Reading changes in a nanobody against an ArsR family regulator

The target, an ArsR family transcriptional regulator from Candidatus Bathyarchaeota: MESEHEPGQLEELFGSRSATARILDFMSVFRDYDYNKQDIAENSDVSPRHTATAINKLEKLEIIKKTRTVGVSQMYKFNSENPAAMLLAKFVHELATQECTKLANQEPTNQKIQSLHN

The starting binder, a nanobody (VHH): QVQLVESGGGLVQPGGSLRLSCVASGFTIINYIINWFRQAPGKEREFVAGVRLYYNVMYYADSVKGRFTVSRDDAKNTVYLQMNSLKPEDTGVYYCKRRRRTSPDVLWGQGTQVTVSS

The predicted pose of the binder on its target:
Amino acid sequence: MESEHEPGQLEELFGSRSATARILDFMSVFRDYDYNKQDIAENSDVSPRHTATAINKLEKLEIIKKTRTVGVSQMYKFNSENPAAMLLAKFVHELATQECTKLANQEPTNQKIQSLHN
Amino acid sequence: QVQLVESGGGLVQPGGSLRLSCVASGFTIINYIINWFRQAPGKEREFVAGVRLYYNVMYYADSVKGRFTVSRDDAKNTVYLQMNSLKPEDTGVYYCKRRRRTSPDVLWGQGTQVTVSS
Repeated sequence: MESEHEPGQLEELFGSRSATARILDFMSVFRDYDYNKQDIAENSDVSPRHTATAINKLEKLEIIKKTRTVGVSQMYKFNSENPAAMLLAKFVHELATQECTKLANQEPTNQKIQSLHN
Repeated sequence: QVQLVESGGGLVQPGGSLRLSCVASGFTIINYIINWFRQAPGKEREFVAGVRLYYNVMYYADSVKGRFTVSRDDAKNTVYLQMNSLKPEDTGVYYCKRRRRTSPDVLWGQGTQVTVSS
């Protein structure tokens, strides 16, 4: 039940609690699956209203796409066939890699002759 | 109860392989960074490899790149360290460590001994 949401790379870059950034942080990573609006809202920690608005924008830009209808629910997926979308996914991944490498270097690891703070 | 428990260590000859496990209890790993560290006798603890679970981003110390691989099994709430082409300098106690991206509050496992010796 408790969610300790931690900002993703795009949310960190573009602003705390940005709905579009949170949704892109989720969907660019989990791009092999499709989701209905409720799934997207829950996995991104975004209100249903803000989720609907972000989905419309992202679909117009073809960053996400409609896939199928399940009952009355429209499903959406990250559009891996769009080169611009894939560049965005690679950008997110590269930012995460650089940050994790930097955090690892801040631990007491491979430090040269300098004193460590304990 | 929140904890990390390492296992899979042992005695192996140079060139051999081992797979370490880091099993998490009391929290779901998806929201965290799990890093592997090692400590040789008389030396400071050093970073080995890690993963930011949400982004599925793996990263490695230069000394282990190409020889060690981090993987995960979310259903078992476990992170693995596959260690191949082991060398005597890989000897030490291997620890997994949990942290969040934005908080220095960390959790360490108790460690598992790896000994690479002829």

The site combines the target's acidic N-terminal stretch (Glu4 to Glu12), a helical patch from Asp25 to Val29 with neighbouring Phe30, and the helix from Val92 to Ala104 with the loop beyond it. The binder meets it with CDR2, CDR3 and some framework residues. Numbering is sequential along each chain, not by an antibody scheme.

Every structure and outcome here is a computed prediction, with no binding measurements behind it. Each variant is built on and compared with the working design, the best so far.

1. Problem: What does p.Ile30Met/p.Tyr55Ser do to the starting binder? Solution: It is predicted to be harmful and is dropped. In CDR2, Tyr55 lies against target Gln9, Val29, Val92 and Ala96 and hydrogen-bonds to the Gln9 backbone, whereas CDR1's Ile30 has no lasting contact. The variant cannot be placed reliably. Serine is probably too small to replace the ring, though the changes are not tested separately.

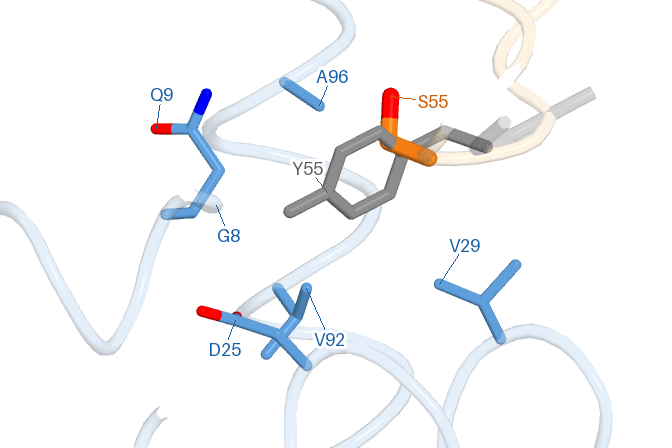
The p.Tyr55Ser change beside target Gln9, Val29, Val92 and Ala96, with the old side chain gray, the new one orange and target residues blue. Here and below, any dashes link polar atoms that lie close in one sampled model; the text goes by what most predictions agree on, which may be fewer bonds.

2. Problem: How does p.Arg52Ser/p.Leu53Pro/p.Met58Leu, all in CDR2, fare? Solution: It is predicted to be harmless but no better, so it is not kept. Arg52 forms a salt bridge with target Glu99 and rests on Cys100. Serine only grazes that cysteine, which binder Ile33 now touches. Positions 53 and 58 stay off the target. The salt bridge appears dispensable.

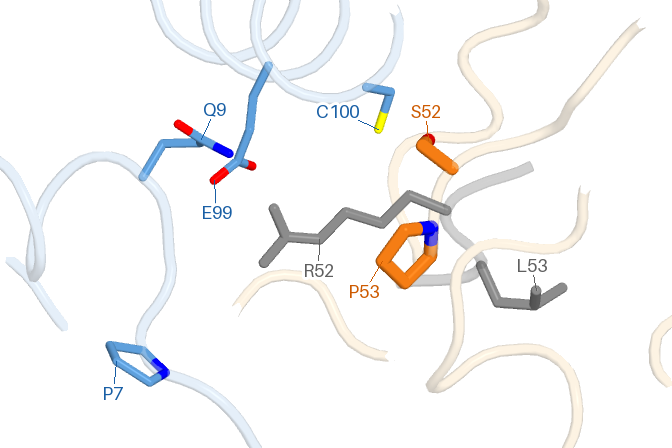
The changes p.Arg52Ser/p.Leu53Pro, with target Glu99 and Cys100.

3. Problem: What follows from p.Arg52Asn/p.Met58Ile/p.Val106Gly? Solution: Predicted affinity rises, and this becomes the working design. Asn52 gives up the bridge to target Glu99 but stays against Cys100. The binder shifts, bringing Tyr54 onto target Val29 and Val57 onto Cys100. Positions 58 and 106 make no steady contact before or after. A compact residue at 52 may let CDR2 settle better, but the credit belongs to the set.

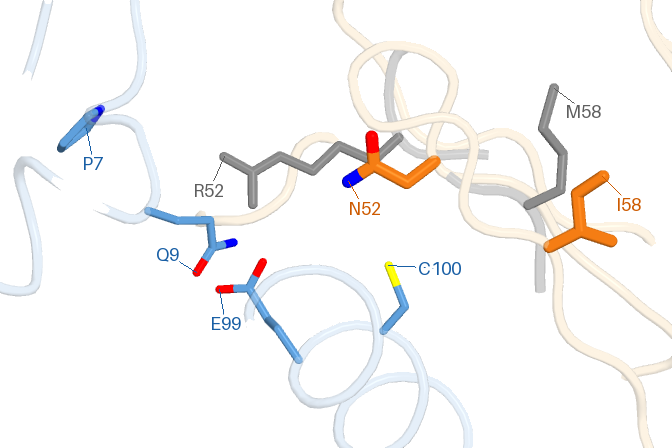
The changes p.Arg52Asn/p.Met58Ile, with target Gln9, Glu99 and Cys100.

4. Problem: What is the effect of p.Tyr54Leu/p.Tyr59Asp/p.Arg101Pro? Solution: A large predicted loss rules it out. In the working design, Tyr54 covers target Val29 and Phe30, and Tyr59 covers Cys100 and Ala104. CDR3's Arg101 pairs with target Glu12 and Glu99 and hydrogen-bonds to Glu6 through its backbone. No dependable binding mode emerges for the variant. Proline lacks both the charge and the backbone NH, and removing the rings may compound the damage.

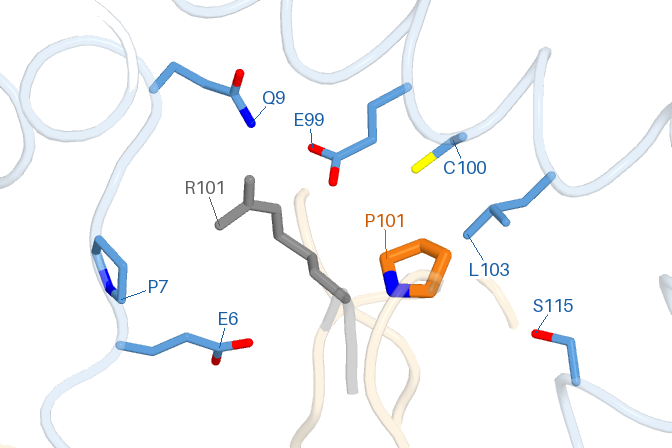
The p.Arg101Pro change, with target Glu6, Pro7 and Glu99.

5. Problem: How does p.Asn52Ser/p.Leu53Gly/p.Pro104Gly compare? Solution: The modelled interface deteriorates, so Asn52, Leu53 and Pro104 stay. Serine scarcely reaches target Cys100, and the binder moves. Tyr54 leaves target Val29 and Phe30, and Tyr55 trades its bond to the Gln9 backbone for another with that residue. New contacts from Tyr55 to target Cys100 and Lys97 to Glu107 do not compensate. The glycines, though off the target, may loosen the loops.

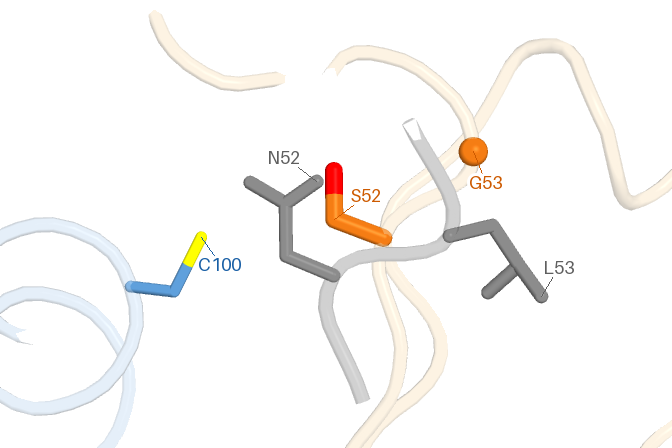
The changes p.Asn52Ser/p.Leu53Gly, with target Cys100.

6. Problem: What happens with p.Tyr54Met/p.Arg101Asn/p.Thr102Gln? Solution: It is predicted to be severely damaging and is discarded. The changes remove the ring beside target Val29 and Phe30, the charge facing Glu12 and Glu99, and the threonine hydroxyl bonded to Glu6. The variant's position is too uncertain to read new contacts. Neutral asparagine plausibly serves this acidic patch poorly.

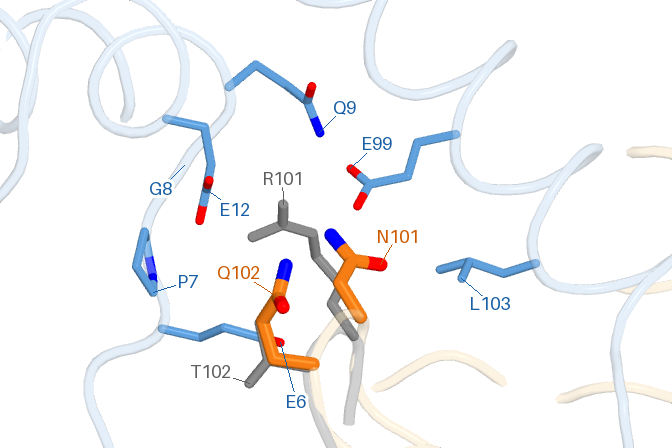
The changes p.Arg101Asn/p.Thr102Gln, with target Glu6, Glu12 and Glu99.

7. Problem: Where does p.Tyr54Ser/p.Lys97Arg leave the binder? Solution: Predicted affinity falls, and neither change is kept. In CDR3, Arg97 forms a salt bridge with target Glu107, which the lysine only brushes in this design. However, Ser54 hardly reaches target Val29 and Phe30, and Val57 leaves Cys100 as the binder shifts. The lost nonpolar contact seems to outweigh the added charge pair.

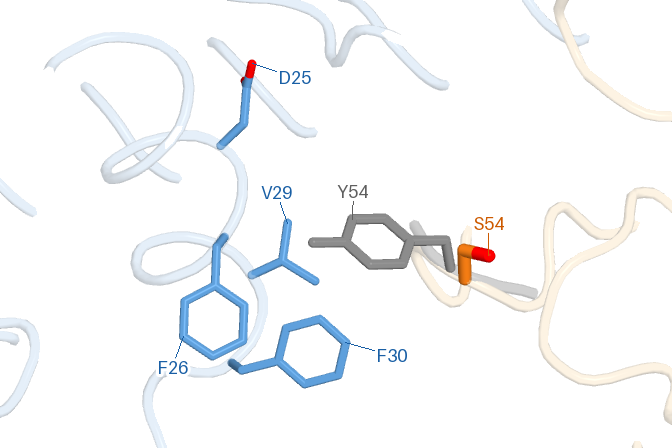
The p.Tyr54Ser change, with target Val29 and Phe30.

8. Problem: What comes of p.Thr102Tyr/p.Pro104Gly/p.Gly106Thr in CDR3? Solution: It is predicted to be tolerated, without a gain, and the working design stands. Tyr102 loses threonine's side-chain bond to target Glu6, keeps the backbone bond, and adds contact with Pro7 and a hydrogen bond to Glu12. Binder Tyr55 reaches target Asp25 and binder Ser103 bonds to Glu6, while 104 and 106 remain clear. The contacts do not explain why these additions bring no benefit.

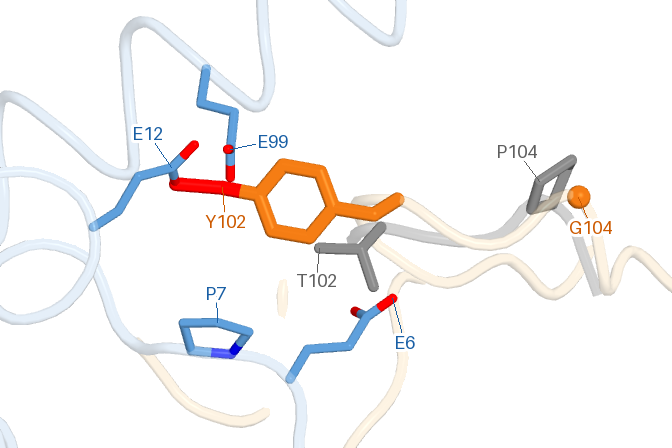
The changes p.Thr102Tyr/p.Pro104Gly, with target Glu6, Pro7 and Glu12.

9. Problem: How does p.Thr102Leu/p.Gly106Val turn out? Solution: The modelled interface improves, and both changes enter the working design. Leu102 gives up the hydroxyl bond to target Glu6 but keeps the backbone bond and lies against Glu6 and Pro7. The restored Val106 just brushes target Asn118. The binder shifts, Tyr55 meets target Asp25, and Ser103's backbone bonds to Glu6. Leucine may suit the nonpolar proline ring, although its effect is not isolated.

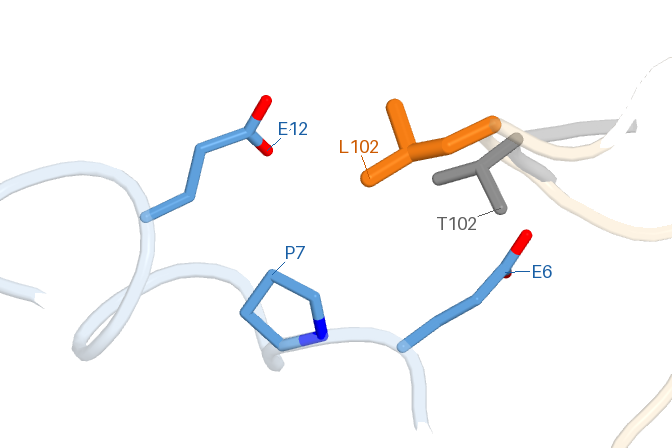
The p.Thr102Leu change, with target Glu6, Pro7 and Glu12.

10. Problem: What does p.Lys97Tyr/p.Arg101Lys do? Solution: Predicted affinity falls sharply, so it is set aside. Tyr97 cannot form the salt bridge that Lys97 now makes with target Glu107. Lys101 still pairs with target Glu99 but misses Glu12. Tyr55 also loses target Asp25 and Val57 loses Cys100, though Tyr59 gains target Thr101. Weaker charge pairing in CDR3 is a likely contributor.

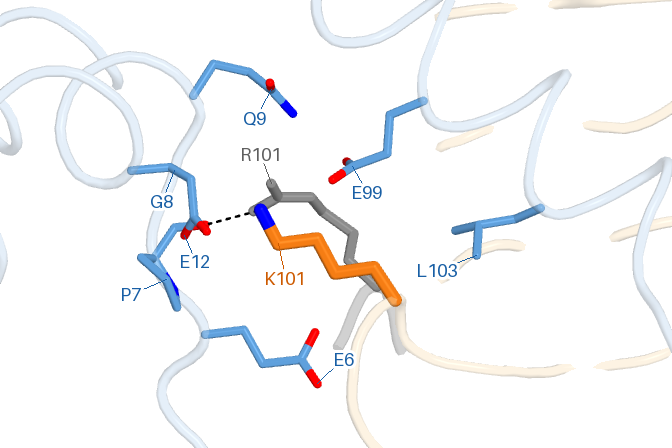
The p.Arg101Lys change, with target Glu6, Pro7, Glu12 and Glu99.

11. Problem: What is the result of p.Tyr54Arg/p.Val106Thr? Solution: The result is a predicted loss, and the variant is dropped. Arg54 still touches target Phe30 but not Val29, and Thr106 loses valine's faint contact with Asn118. The binder shifts, taking Tyr55 away from target Asp25. A flexible, charged chain probably covers this nonpolar patch less well than a ring.

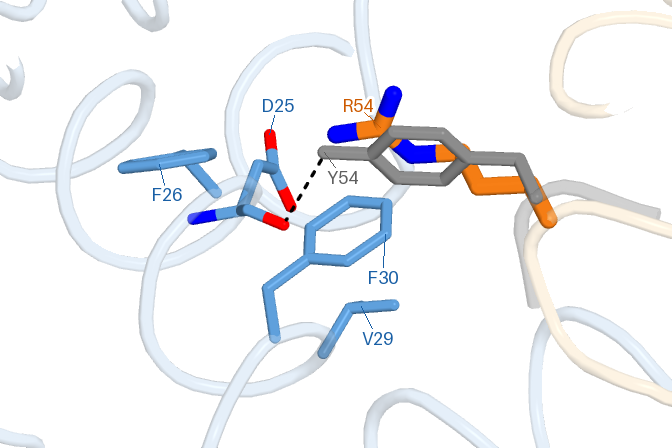
The p.Tyr54Arg change, with target Asp25, Val29 and Phe30.

12. Problem: How does p.Asn52Arg/p.Leu53Ile/p.Leu102Thr fare? Solution: It is predicted to be very harmful and is not adopted. Arg52 recovers its salt bridge to target Glu99, and Thr102 its side-chain bond to Glu6, while position 53 stays clear. Yet position 102 loses target Pro7, and in the shifted complex Tyr54 loses Val29, Tyr55 loses Asp25 and Val57 loses Cys100. Close overall fit appears to matter more than the recovered polar bonds.

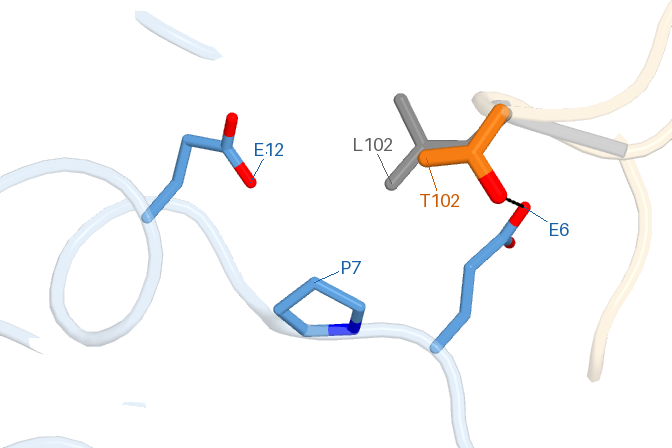
The p.Leu102Thr change, with target Glu6, Pro7 and Glu12.

13. Problem: What follows from p.Arg100Asn/p.Arg101Lys? Solution: The modelled interface deteriorates badly, and both arginines stay. Binder Arg100 forms salt bridges with target Glu4 and Glu6 and bonds to the Glu4 backbone, while Arg101 engages Glu12 and Glu99. The variant has no trustworthy placement. Losing a positive charge and shortening its neighbour probably loosens the hold on the acidic N-terminus.

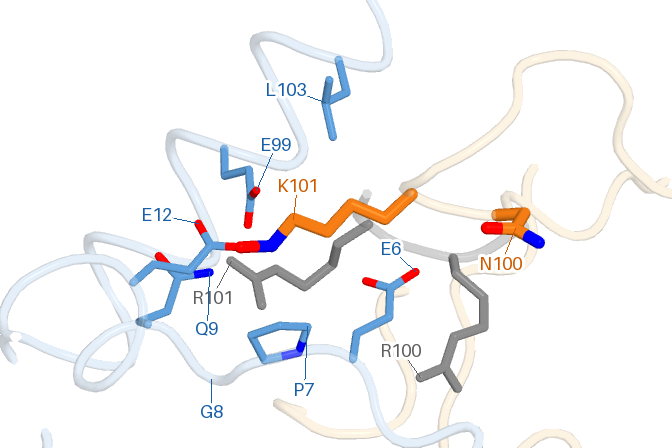
The changes p.Arg100Asn/p.Arg101Lys, with target Glu6, Glu12 and Glu99.

14. Problem: What is the effect of p.Asn35Ala/p.Arg101Val/p.Asp105Glu? Solution: It is predicted to be highly damaging and is discarded. Val101 keeps the backbone bond to target Glu6 and touches Glu99, but the salt bridges and the bond to Pro7 vanish. Position 105, previously clear of the target, now puts a negative charge near its Glu2. CDR1's position 35 loses a light touch on target Glu107, and Tyr55 loses contact with Asp25. Lost attraction and added repulsion may both count.

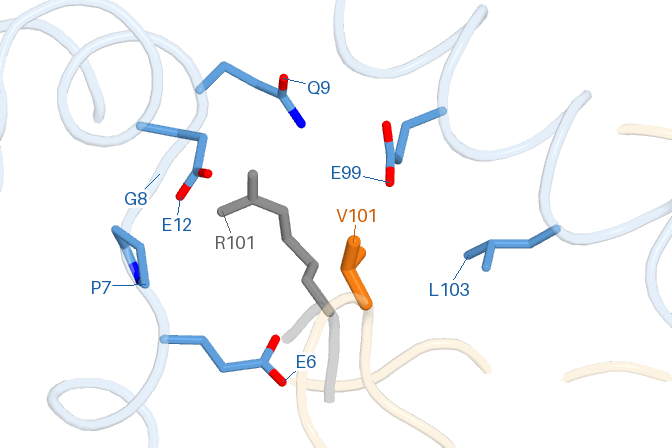
The p.Arg101Val change, with target Glu6, Pro7, Glu12 and Glu99.

15. Problem: How does p.Arg101Lys/p.Val106Tyr compare? Solution: Predicted affinity falls, leaving the working design unchanged. Here Lys101 reproduces arginine's contacts, including the bridges to target Glu12 and Glu99. Tyr106 makes no steady contact where valine grazed Asn118, and Tyr55 loses target Asp25. The contacts only partly explain the result; arginine's broad guanidinium group may hold the acids in better geometry.

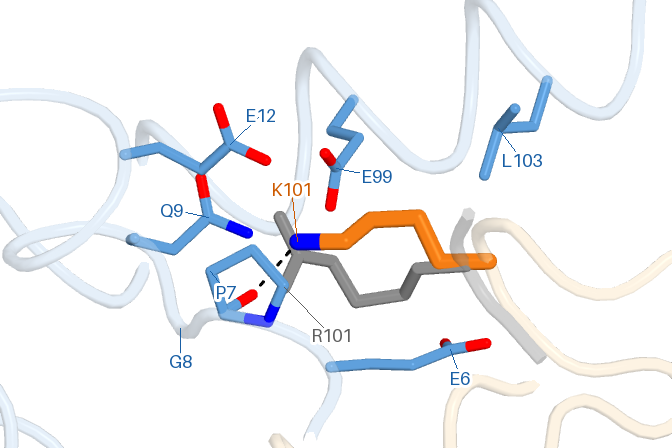
The p.Arg101Lys change among target Glu6, Pro7, Glu12 and Glu99.

16. Problem: What happens with p.Tyr32Lys/p.Arg100Asn/p.Arg101Ser? Solution: There is a steep predicted loss, and nothing is carried forward. The arginines that engage target Glu4, Glu6, Glu12 and Glu99 become short and neutral, and the complex cannot be modelled with confidence. The new lysine in CDR1 replaces a residue with no steady target contact, suggesting that positive charge must be well placed to help.

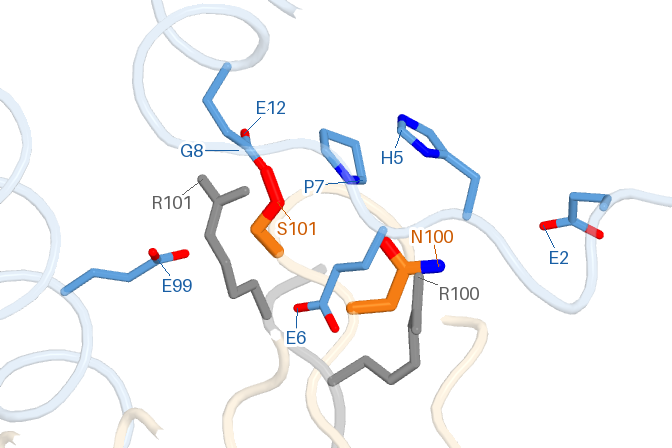
The changes p.Arg100Asn/p.Arg101Ser, with target Glu6, Glu12 and Glu99.

17. Problem: What comes of p.Asn35Arg/p.Tyr55Asp/p.Ser103Asp? Solution: It is predicted to be strongly harmful and is dropped. Tyr55 fills the space among target Val29, Val92 and Ala96 and bonds to Gln9 and Asp25. Binder Ser103 bonds to target Glu6, and Asn35 skims Glu107. The variant's placement is unresolved, but aspartates near Asp25 and Glu6 would be expected to repel them.

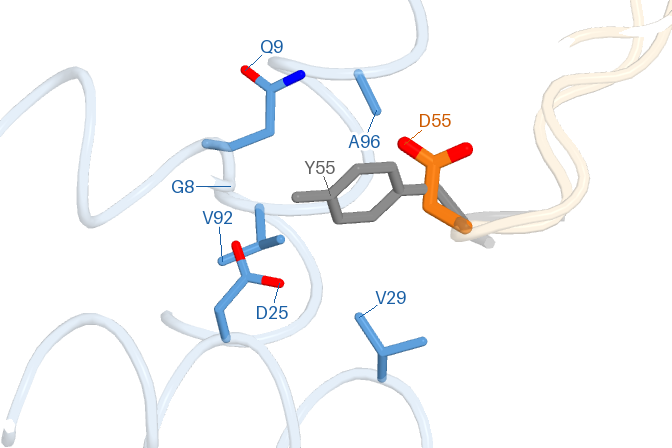
The p.Tyr55Asp change, laid onto the earlier design's pose, with target Gln9, Asp25, Val29 and Val92.

18. Problem: What does p.Asn35Asp/p.Tyr55Phe/p.Tyr59Trp do? Solution: Predicted affinity drops greatly, so it is set aside. Phe55 keeps the ring but lacks the hydroxyl for bonding to target Gln9 and Asp25. Asp35 adds negative charge where asparagine skims target Glu107, and Trp59 adds bulk where tyrosine meets Cys100 and Ala104. With no reliable structure for the variant, any of these could be responsible.

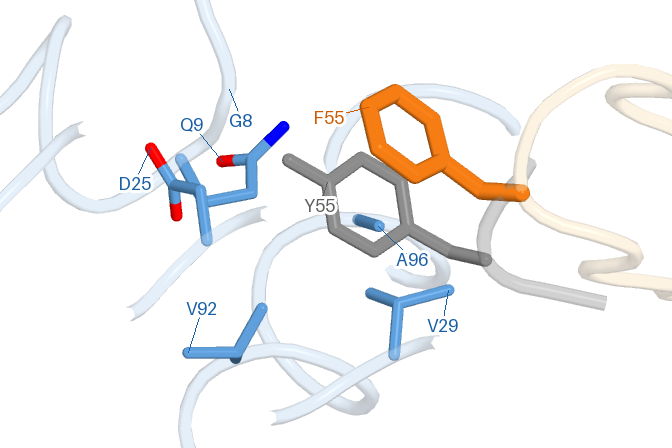
The p.Tyr55Phe change, with target Gln9, Asp25, Val29 and Val92.

19. Problem: How does p.Tyr54Met/p.Tyr55Ser/p.Tyr59Phe turn out? Solution: It brings a large predicted loss and is not kept. Met54 only brushes target Val29, Phe30 and Glu6. Ser55 loses tyrosine's hydrogen bonds and merely grazes Val29 and Ala96. Phe59 keeps target Ala104 but exchanges Cys100 for Thr101. As the binder shifts, Val57 leaves target His93 and framework Arg45 meets Ile113. The smaller side chains apparently leave the CDR2 face underfilled.

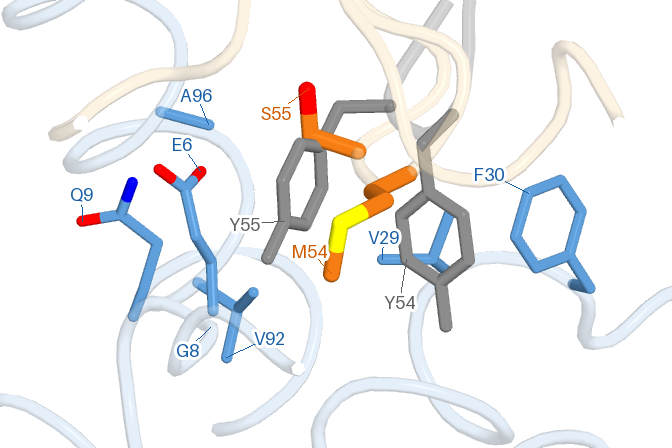
The changes p.Tyr54Met/p.Tyr55Ser, with target Gln9, Val29, Phe30 and Ala96.

The best design overall is variant 9, which differs from the start by p.Arg52Asn/p.Met58Ile/p.Thr102Leu. It is predicted to be far better than the starting binder, and its modelled interface carries moderate confidence.

Its sequence: QVQLVESGGGLVQPGGSLRLSCVASGFTIINYIINWFRQAPGKEREFVAGVNLYYNVIYYADSVKGRFTVSRDDAKNTVYLQMNSLKPEDTGVYYCKRRRRLSPDVLWGQGTQVTVSS

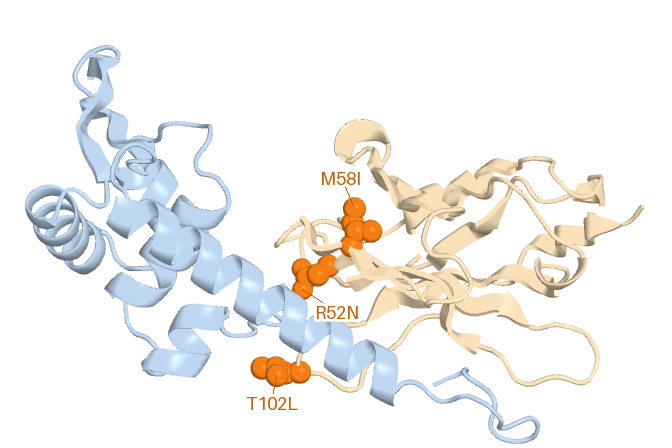
The whole final complex, with the target pale blue, the binder pale orange and the side chains that differ from the start as orange spheres.

The predictions favor a binder that combines snug CDR2 packing with a positively charged CDR3. In CDR2 they favor Tyr54 over target Val29 and Phe30, and Tyr55 with its ring against Val29, Val92 and Ala96 and its hydroxyl near Gln9 and Asp25. Binder Val57 and Tyr59 line the long helix around target Cys100, where compact Asn52 also fits.

In CDR3 they favor arginine at 100 for target Glu4 and Glu6, and at 101 for Glu12 and Glu99, with binder Lys97 and Arg99 facing target Glu107. Nonpolar Leu102 suits target Pro7, while the backbone of binder residues 101 to 103 holds Glu6.

Because changes always come in groups, these preferences are inferences. The predictions argue against replacing the CDR2 tyrosines, swapping Arg101 even for lysine, adding acids near the target's own, and gaining a salt bridge at the cost of close packing.